Engineer: Which surface does this nanobody cover on its target, methionine--tRNA ligase from Planctomycetota?

The target sequence is: MRTHHETPPFTNQRGPAMSETQITAADAPATQQPAGKPEITFDDFAKIDLRVAKVVHAEPHPNADKLLKLQLDDGSGTPRQICAGIRAQYAPEDLVGKLIVIVANLAPRKLRGEESRGMLLAASDAEKGAEERSVVVISPSADIAPGAIVS

The starting binder is: QVQLVESGGSLVQPGGSLRLSCAASGRTSDIVFMGWFRQAPGKEREFVAAIDWDDGRTNYADSAKGRFTLSRDNTKNTVYLQMNSLKPDDTAVYYCAAQEGDGWALREGTAEYWGQGTQVTVSS

Predicted structure:
């Protein structure tokens, strides 16, 4: 069922052509991969608490137009609220019941007046602010209990 | 959309002080960080300071720590960069930047809105 993949490099929204791009074989407009980040040690990675969580409620953020406010089951027995800038890509009703991956140990902060205790992981095919940008929430490929550790 | 307008750039002698302002207008309800970057002639644009819009916590580049103070006035959607003990190395165009959404740090790659810049020149 998945066919296609000729030229565009990833599930991308087509940007409008601003000007005709001349393509040569050696310099075909690369779908520029974002620059890689510097090398880290495993101890650096081990500091990050990645977990599976289940969206149990989602609603528009009351004070921000681009945010959703999500209530998550993170397996702890205590609800976890996060705010996520995915309202343009996801309706609240499409998120309820979905498993997502979160960074659970970011220090809590407020985002336009609402507490956010972590962040979800999402993949994107362009830098933030680009005209055409797809954003896809990261989920386990199969069902697994909320609170599962991601490594 | 958000528009950012900087002001306050000037010529000043070494050791002097300047206060830069950046006013945000338009649809500002999603701003979560505002801050400053600078670009000296022939150099890459570099981070200077950022402020969390909700709790006012600030973060500074090493070159700014102890000399620069970033503050905000949420009632006017404005941030101020107080620059003290200015050195010739601080000569640059200073750009205001803002980030919307669920960001956790203002970075050049995450900032979505930029002002046109204000020139700061530190020279005798």
């Amino acid at each position: 069922m998945r066919t296609h993949h000729e030229t565009p490099p990833f599930t991308n929204q087509r940007g409008p052509a601003m000007s005709e791009t001349q393509i040569t074989a050696a310099d075909a407009p690369a779908t520029q991969q974002p620059a890689g980040k510097p090398e880290i040690t495993f101890d650096d990675f081990a500091k990050i608490d990645l977990r599976v969580a289940k969206v149990v409620h989602a609603e528009p953020h009351p004070n921000a137009d681009k945010l959703l406010k999500l209530q998550l089951d993170d397996g702890s027995g205590t609800p976890r609220q996060i705010c996520a800038g995915i309202r343009a890509q996801y309706a609240p009703e499409d998120l309820v019941g979905k498993l997502i991956v979160i960074v659970a140990n970011l220090a809590p902060r407020k985002l336009r007046g609402e507490e956010s205790r972590g962040m979800l992981l999402a993949a994107s095919d362009a830098e933030k602010g680009a005209e055409e940008r797809s954003v896809v929430v990261i989920s386990p490929s199969a069902d697994i209990a909320p609170g599962a550790i991601v490594s | 959309q958000v528009q950012l307008v900087e002001s306050g750039g000037s010529l000043v002698q070494p050791g002097g002080s300047l206060r830069l302002s950046c006013a945000a207008s338009g649809r500002t309800s999603d701003i979560v960080f505002m801050g400053w970057f600078r670009q000296a002639p022939g150099k890459e644009r570099e981070f200077v300071a950022a402020i969390d819009w909700d709790d006012g916590r600030t973060n500074y580049a090493d070159s700014a720590k102890g000399r620069f103070t970033l503050s905000r006035d949420n009632t006017k959607n404005t941030v101020y960069l107080q620059m003290n003990s200015l050195k010739p190395d601080d000569t640059a165009v200073y750009y205001c930047a803002a980030q919307e959404g669920d960001g956790w740090a203002l970075r050049e790659g995450t900032a979505e809105y930029w002002g046109q810049g204000t020139q700061v020149t530190v020279s005798s």

Analyst: It covers a patch of loops and short strands, where charged target residues such as D65, K66, R109 and R112 lie among nonpolar ones such as L106, L111 and M119. Numbering is sequential along each chain, with no antibody scheme. Every structure and effect on binding here is computed, not measured. Each step is compared with the reference, the best design so far.

Engineer: If we introduce V32I in the binder's CDR1, should we expect an improvement?

Analyst: Yes, improvement is expected, and this becomes the reference. Like valine, isoleucine rests against target L111 and R112, though the pose shifts. Its extra carbon may fill that space better while preserving the branch near the backbone.

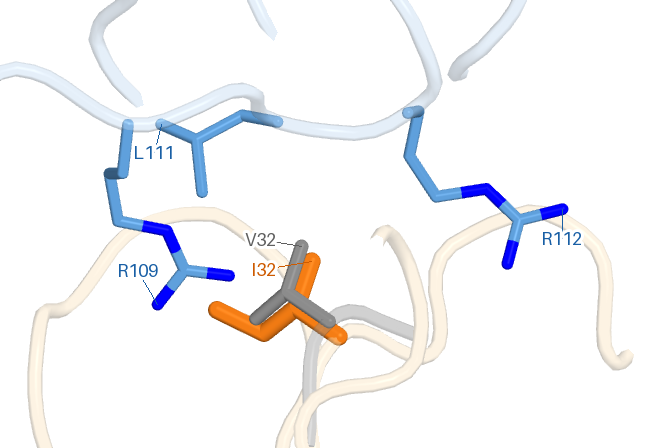
V32I beside target R109, L111 and R112, with the old side chain gray, the new one orange and target residues blue. In every panel, a dashed line is a polar contact in that particular model; the text follows the consensus of the predictions, so the two can differ.

Engineer: Is I31V, next door, worth pursuing?

Analyst: Not for binding, which is predicted to be unchanged, so I31 stays. Either residue hydrogen-bonds to target R112 through its own backbone, which may explain the tolerance. Binder E100 stops packing against target K66, at no evident cost.

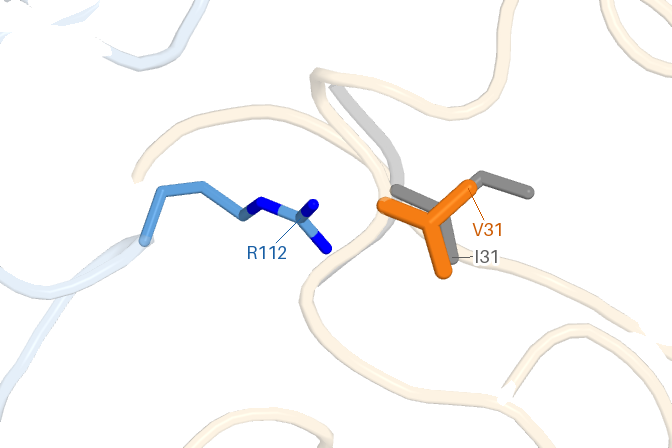
I31V beside target R112.

Engineer: How would you label G109S in CDR3: beneficial, detrimental or neutral?

Analyst: Neutral, by prediction, and the reference stands. The glycine has no steady contact with the target, and serine only grazes its K128.

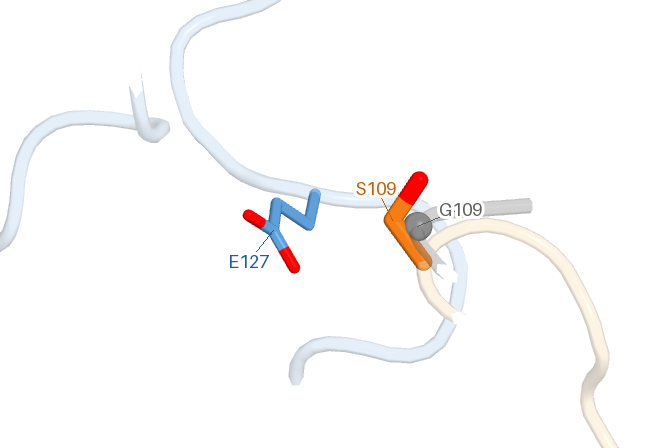
G109S with target E127.

Engineer: How do F33M and D102Y together affect recognition?

Analyst: Predicted recognition suffers, and both are dropped. F33 lies against target R109, which methionine hardly reaches. D102 packs against target A84 and hydrogen-bonds to the G85 backbone; tyrosine instead meets L111 and M119 and bonds to the G118 backbone, in a shifted pose. Either replacement could be responsible.

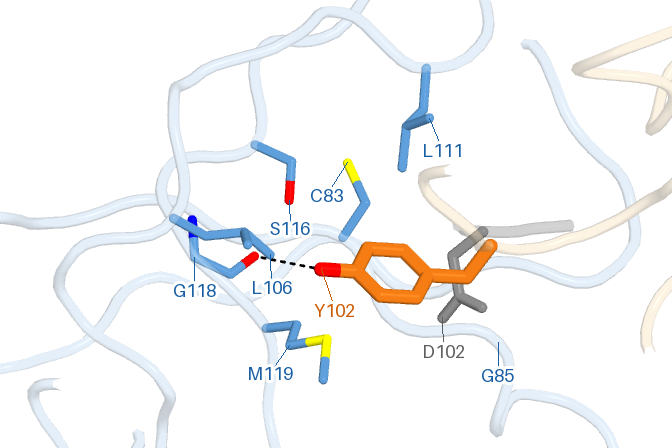
D102Y among target G85, L111, G118 and M119.

Engineer: Could G101K cost the binder some grip?

Analyst: Yes, the modelled grip loosens sharply, so glycine stays. It only brushes target L67 and L111, and with lysine no reliable pose emerges. The loop may need glycine's small size or flexibility, or may not tolerate a positive charge near the target's basic residues.

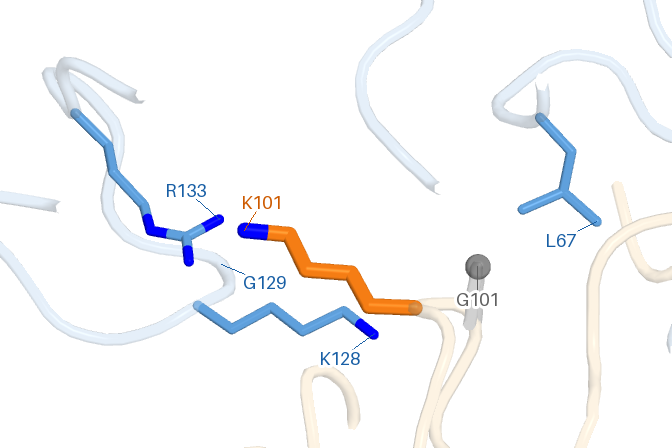
G101K laid onto the earlier design's pose, with target L67, K128, G129 and R133.

Engineer: If we combine S29N with G109S, should we expect an improvement?

Analyst: Yes, a gain is expected, and both enter the reference. In the outgoing reference, S29 makes only a backbone hydrogen bond to target R112. Asparagine keeps it and adds a bond to target D65, a natural partner for an amide. S109 just skims target E127. Since G109S alone is neutral, N29 is the likelier contributor, though it is not tested alone.

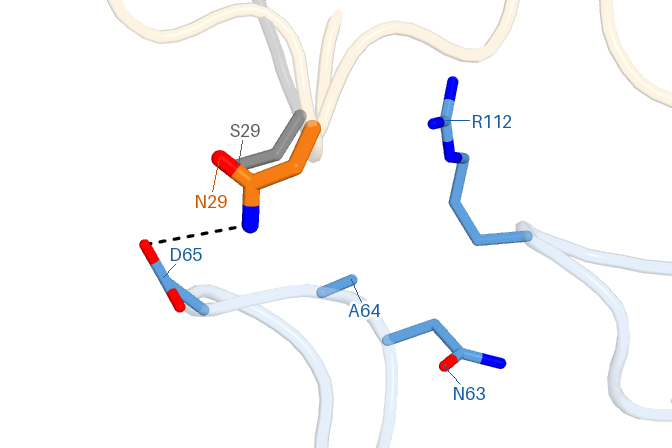
S29N with target N63, A64, D65 and R112.

Engineer: Is D30K with W104Y worth pursuing?

Analyst: No, it is predicted to bind far worse, with no dependable pose, and is discarded. D30 nestles against target A64, D65 and K66, bonding to the backbone of the last two. W104 spreads over target L106, R109, S116, G118 and M119 and bonds to the A107 backbone. Lysine reverses a charge and tyrosine shrinks a broad ring, but their effects cannot be separated.

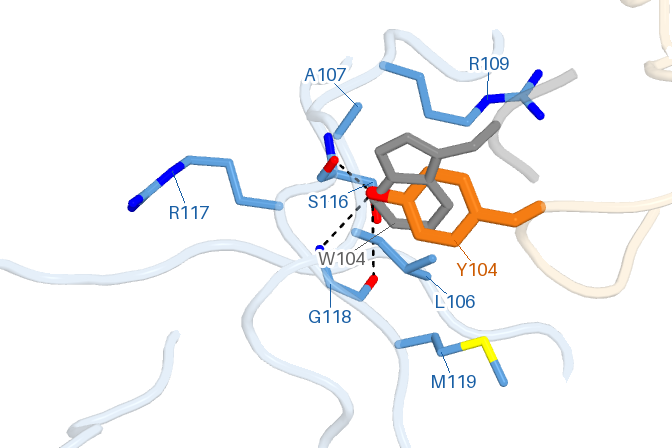
W104Y among target L106, A107, R109, G118 and M119.

Engineer: Which label fits D52E in CDR2?

Analyst: Beneficial, as modelled, and it joins the reference. Aspartate forms a salt bridge with target R109, whereas glutamate only brushes R109 and K110. Elsewhere, binder N29 gains a bond to the target's N63 backbone, W53 settles against target R112, and D102 against target G85. Binder F33 loses target R109, and W104 loses the A107 bond and G118 contact. The benefit may come from this redistribution, since glutamate's own contacts don't explain it.

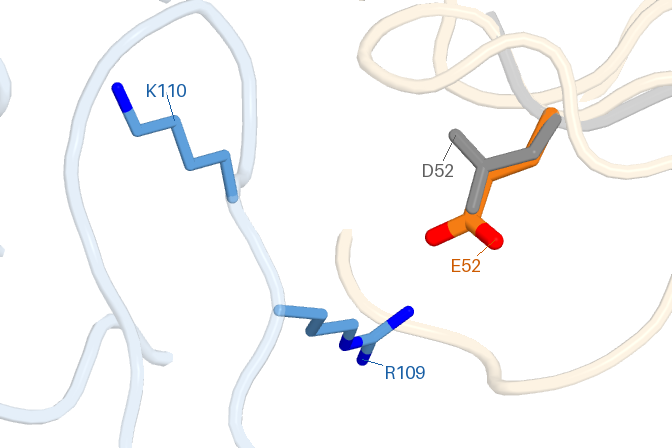
D52E near target R109 and K110.

Engineer: What do N29F and I31P together do to recognition?

Analyst: Predicted recognition suffers badly, so neither is kept. Phenylalanine loses all of asparagine's bonds to target N63, D65 and R112, while proline retains the backbone bond to R112. The pose shifts: binder R27 loses its salt bridge to target D65, and D30 part of its hold on D65 and K66. New CDR3 contacts with target K128 don't compensate. The lost bonds point to N29F, but proline may also distort the loop.

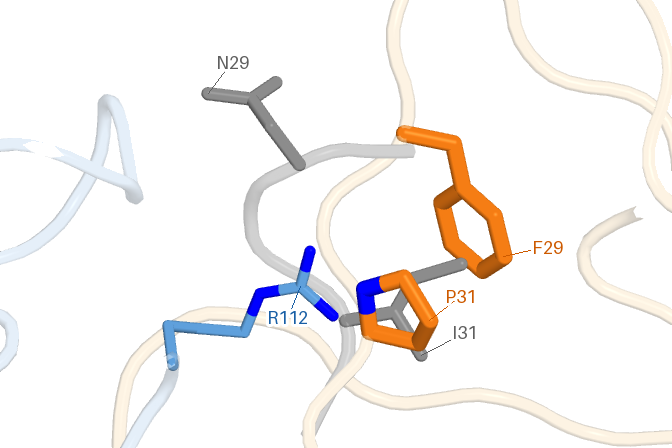
N29F and I31P near target R112, with the old binder laid onto the new pose.

Engineer: Could D54E cost some grip?

Analyst: Yes, the predicted grip loosens, so D54 stays. Both acids pack against target K110 and R112 and bond to the R112 and G113 backbone. Glutamate, however, loses target L111, and binder W53 leaves R112, although binder E112 gains contact with target K128. The shorter acid seems to fit this loop more snugly.

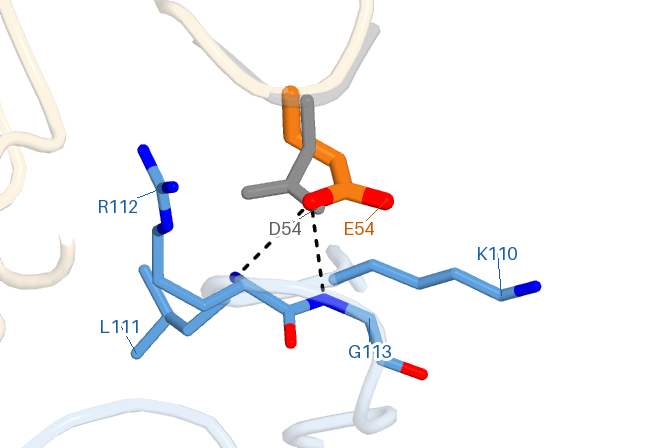
D54E against target K110, L111, R112 and G113.

Engineer: Should we expect Q99E in CDR3 to improve the binder?

Analyst: No, expect no meaningful change, and the reference holds. Glutamine scarcely reaches target K128, while glutamate forms a salt bridge with it in a shifted pose. Such a pairing may gain little over leaving both charges in water.

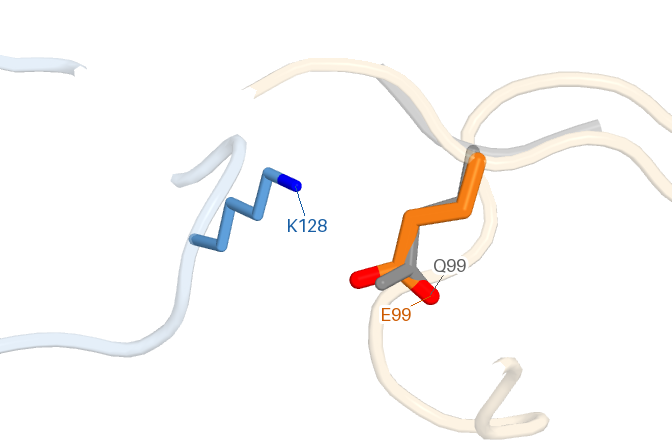
Q99E beside target K128.

Engineer: Is D30E worth pursuing?

Analyst: No, predicted binding is far worse, and D30 stays. Glutamate keeps target A64 and D65 but loses both the packing against K66 and the bond to its backbone. The pose shifts, and binder N29 and W53 lose target N63 and R112 respectively, while binder D55 gains a bond to the target's K110 backbone. The charge is the same, so side-chain length probably matters.

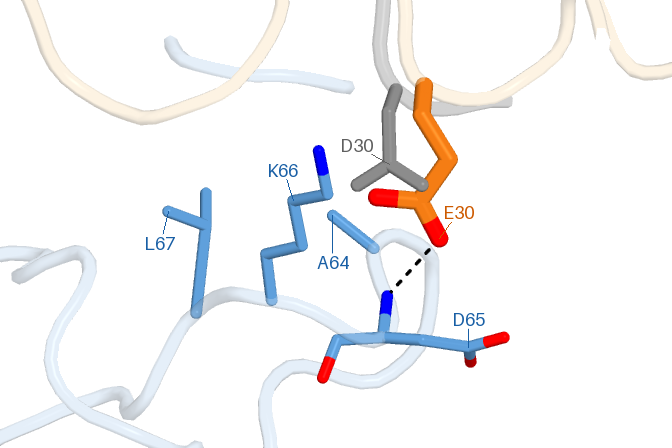
D30E with target A64, D65, K66 and L67.

Engineer: What label would you give N29K with D30M?

Analyst: Strongly detrimental, by prediction, and neither is retained. Lysine keeps only the backbone bond to target R112, losing N63 and D65. Methionine touches target A64 and D65 but loses K66 and both of aspartate's hydrogen bonds, and the pose shifts. Removing the like-charge pairing of binder D30 with target D65 doesn't rescue the variant, though blame cannot be divided between the replacements.

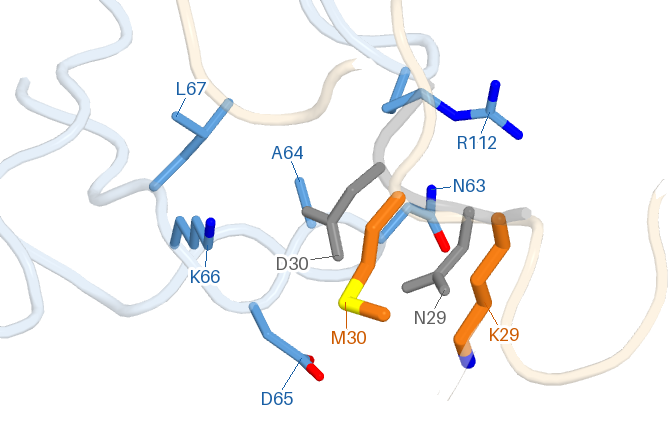
D30M and N29K with target N63, A64, D65, K66 and R112.

Engineer: How does I32L affect recognition?

Analyst: Modelled recognition suffers greatly, so isoleucine stays. Leucine keeps target L111 but loses R112, and the pose moves, bringing binder E112 against target K128. Valine and isoleucine both branch next to the backbone and both reach R112. Leucine branches farther out, which suggests that shape matters more than hydrophobicity alone.

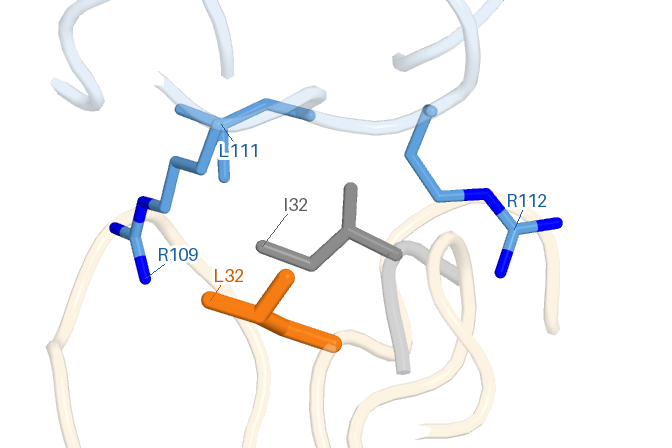
I32L beside target R109, L111 and R112.

Engineer: Could E52D with E100D cost some grip?

Analyst: Yes, the computed grip loosens, and both are rejected. D52 restores the salt bridge to target R109. D100 keeps glutamate's contacts with target K66 and K128 and adds a salt bridge to K128. In the shifted pose, binder F33 and W104 recover some packing, but the N29, W53 and D102 contacts gained with D52E disappear. That fits a preference for E52, although D100 may share the blame.

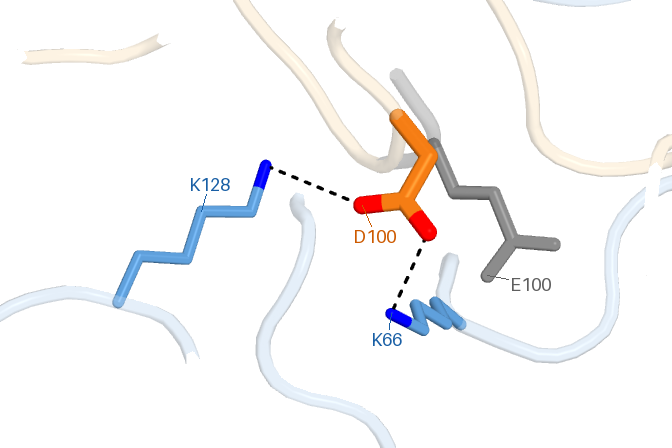
E100D with target K66 and K128.

Engineer: Which design comes out best overall?

Analyst: The one carrying S29N, V32I, D52E and G109S. It is predicted to bind far better than the start, with a confidently modelled interface.

Its sequence is: QVQLVESGGSLVQPGGSLRLSCAASGRTNDIIFMGWFRQAPGKEREFVAAIEWDDGRTNYADSAKGRFTLSRDNTKNTVYLQMNSLKPDDTAVYYCAAQEGDGWALRESTAEYWGQGTQVTVSS

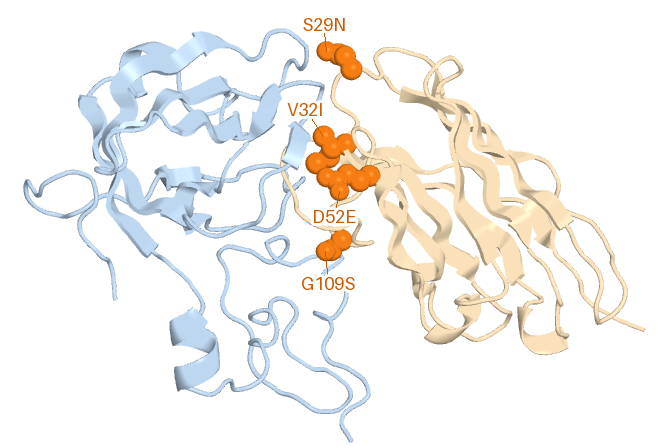
The whole final complex, with the target pale blue, the binder pale orange and side chains that differ from the start as orange spheres.

Engineer: So what does this target want from a binder?

Analyst: The predictions favor a closely fitted CDR1. Binder R27, N29 and D30 hold the target's N63 to K66 loop through a salt bridge, an amide's hydrogen bonds and a short acid's backbone contacts, while I32 fits against target L111 and R112. In CDR2, they favor glutamate at 52 and aspartate at 54, with W53 against target R112.

In CDR3, the favored design keeps glycine at 101, D102 against target A84 and G85, G103 bonded to target R109, and W104's broad ring over target L106, R109 and M119. Binder E100 and E112 supply acids for the target's K66 and K128. Positions 102 and 104 change only alongside other replacements, so their needs are less certain.

Binder positions 31, 99 and 109 tolerate the modest replacements tried. The predictions argue against longer side chains at 30 and 54, leucine at 32, lysine at 101 and, more tentatively, bulky residues at 29. Added salt bridges bring no dependable gain, and preserving the backbone hydrogen bonds and close packing appears to matter more.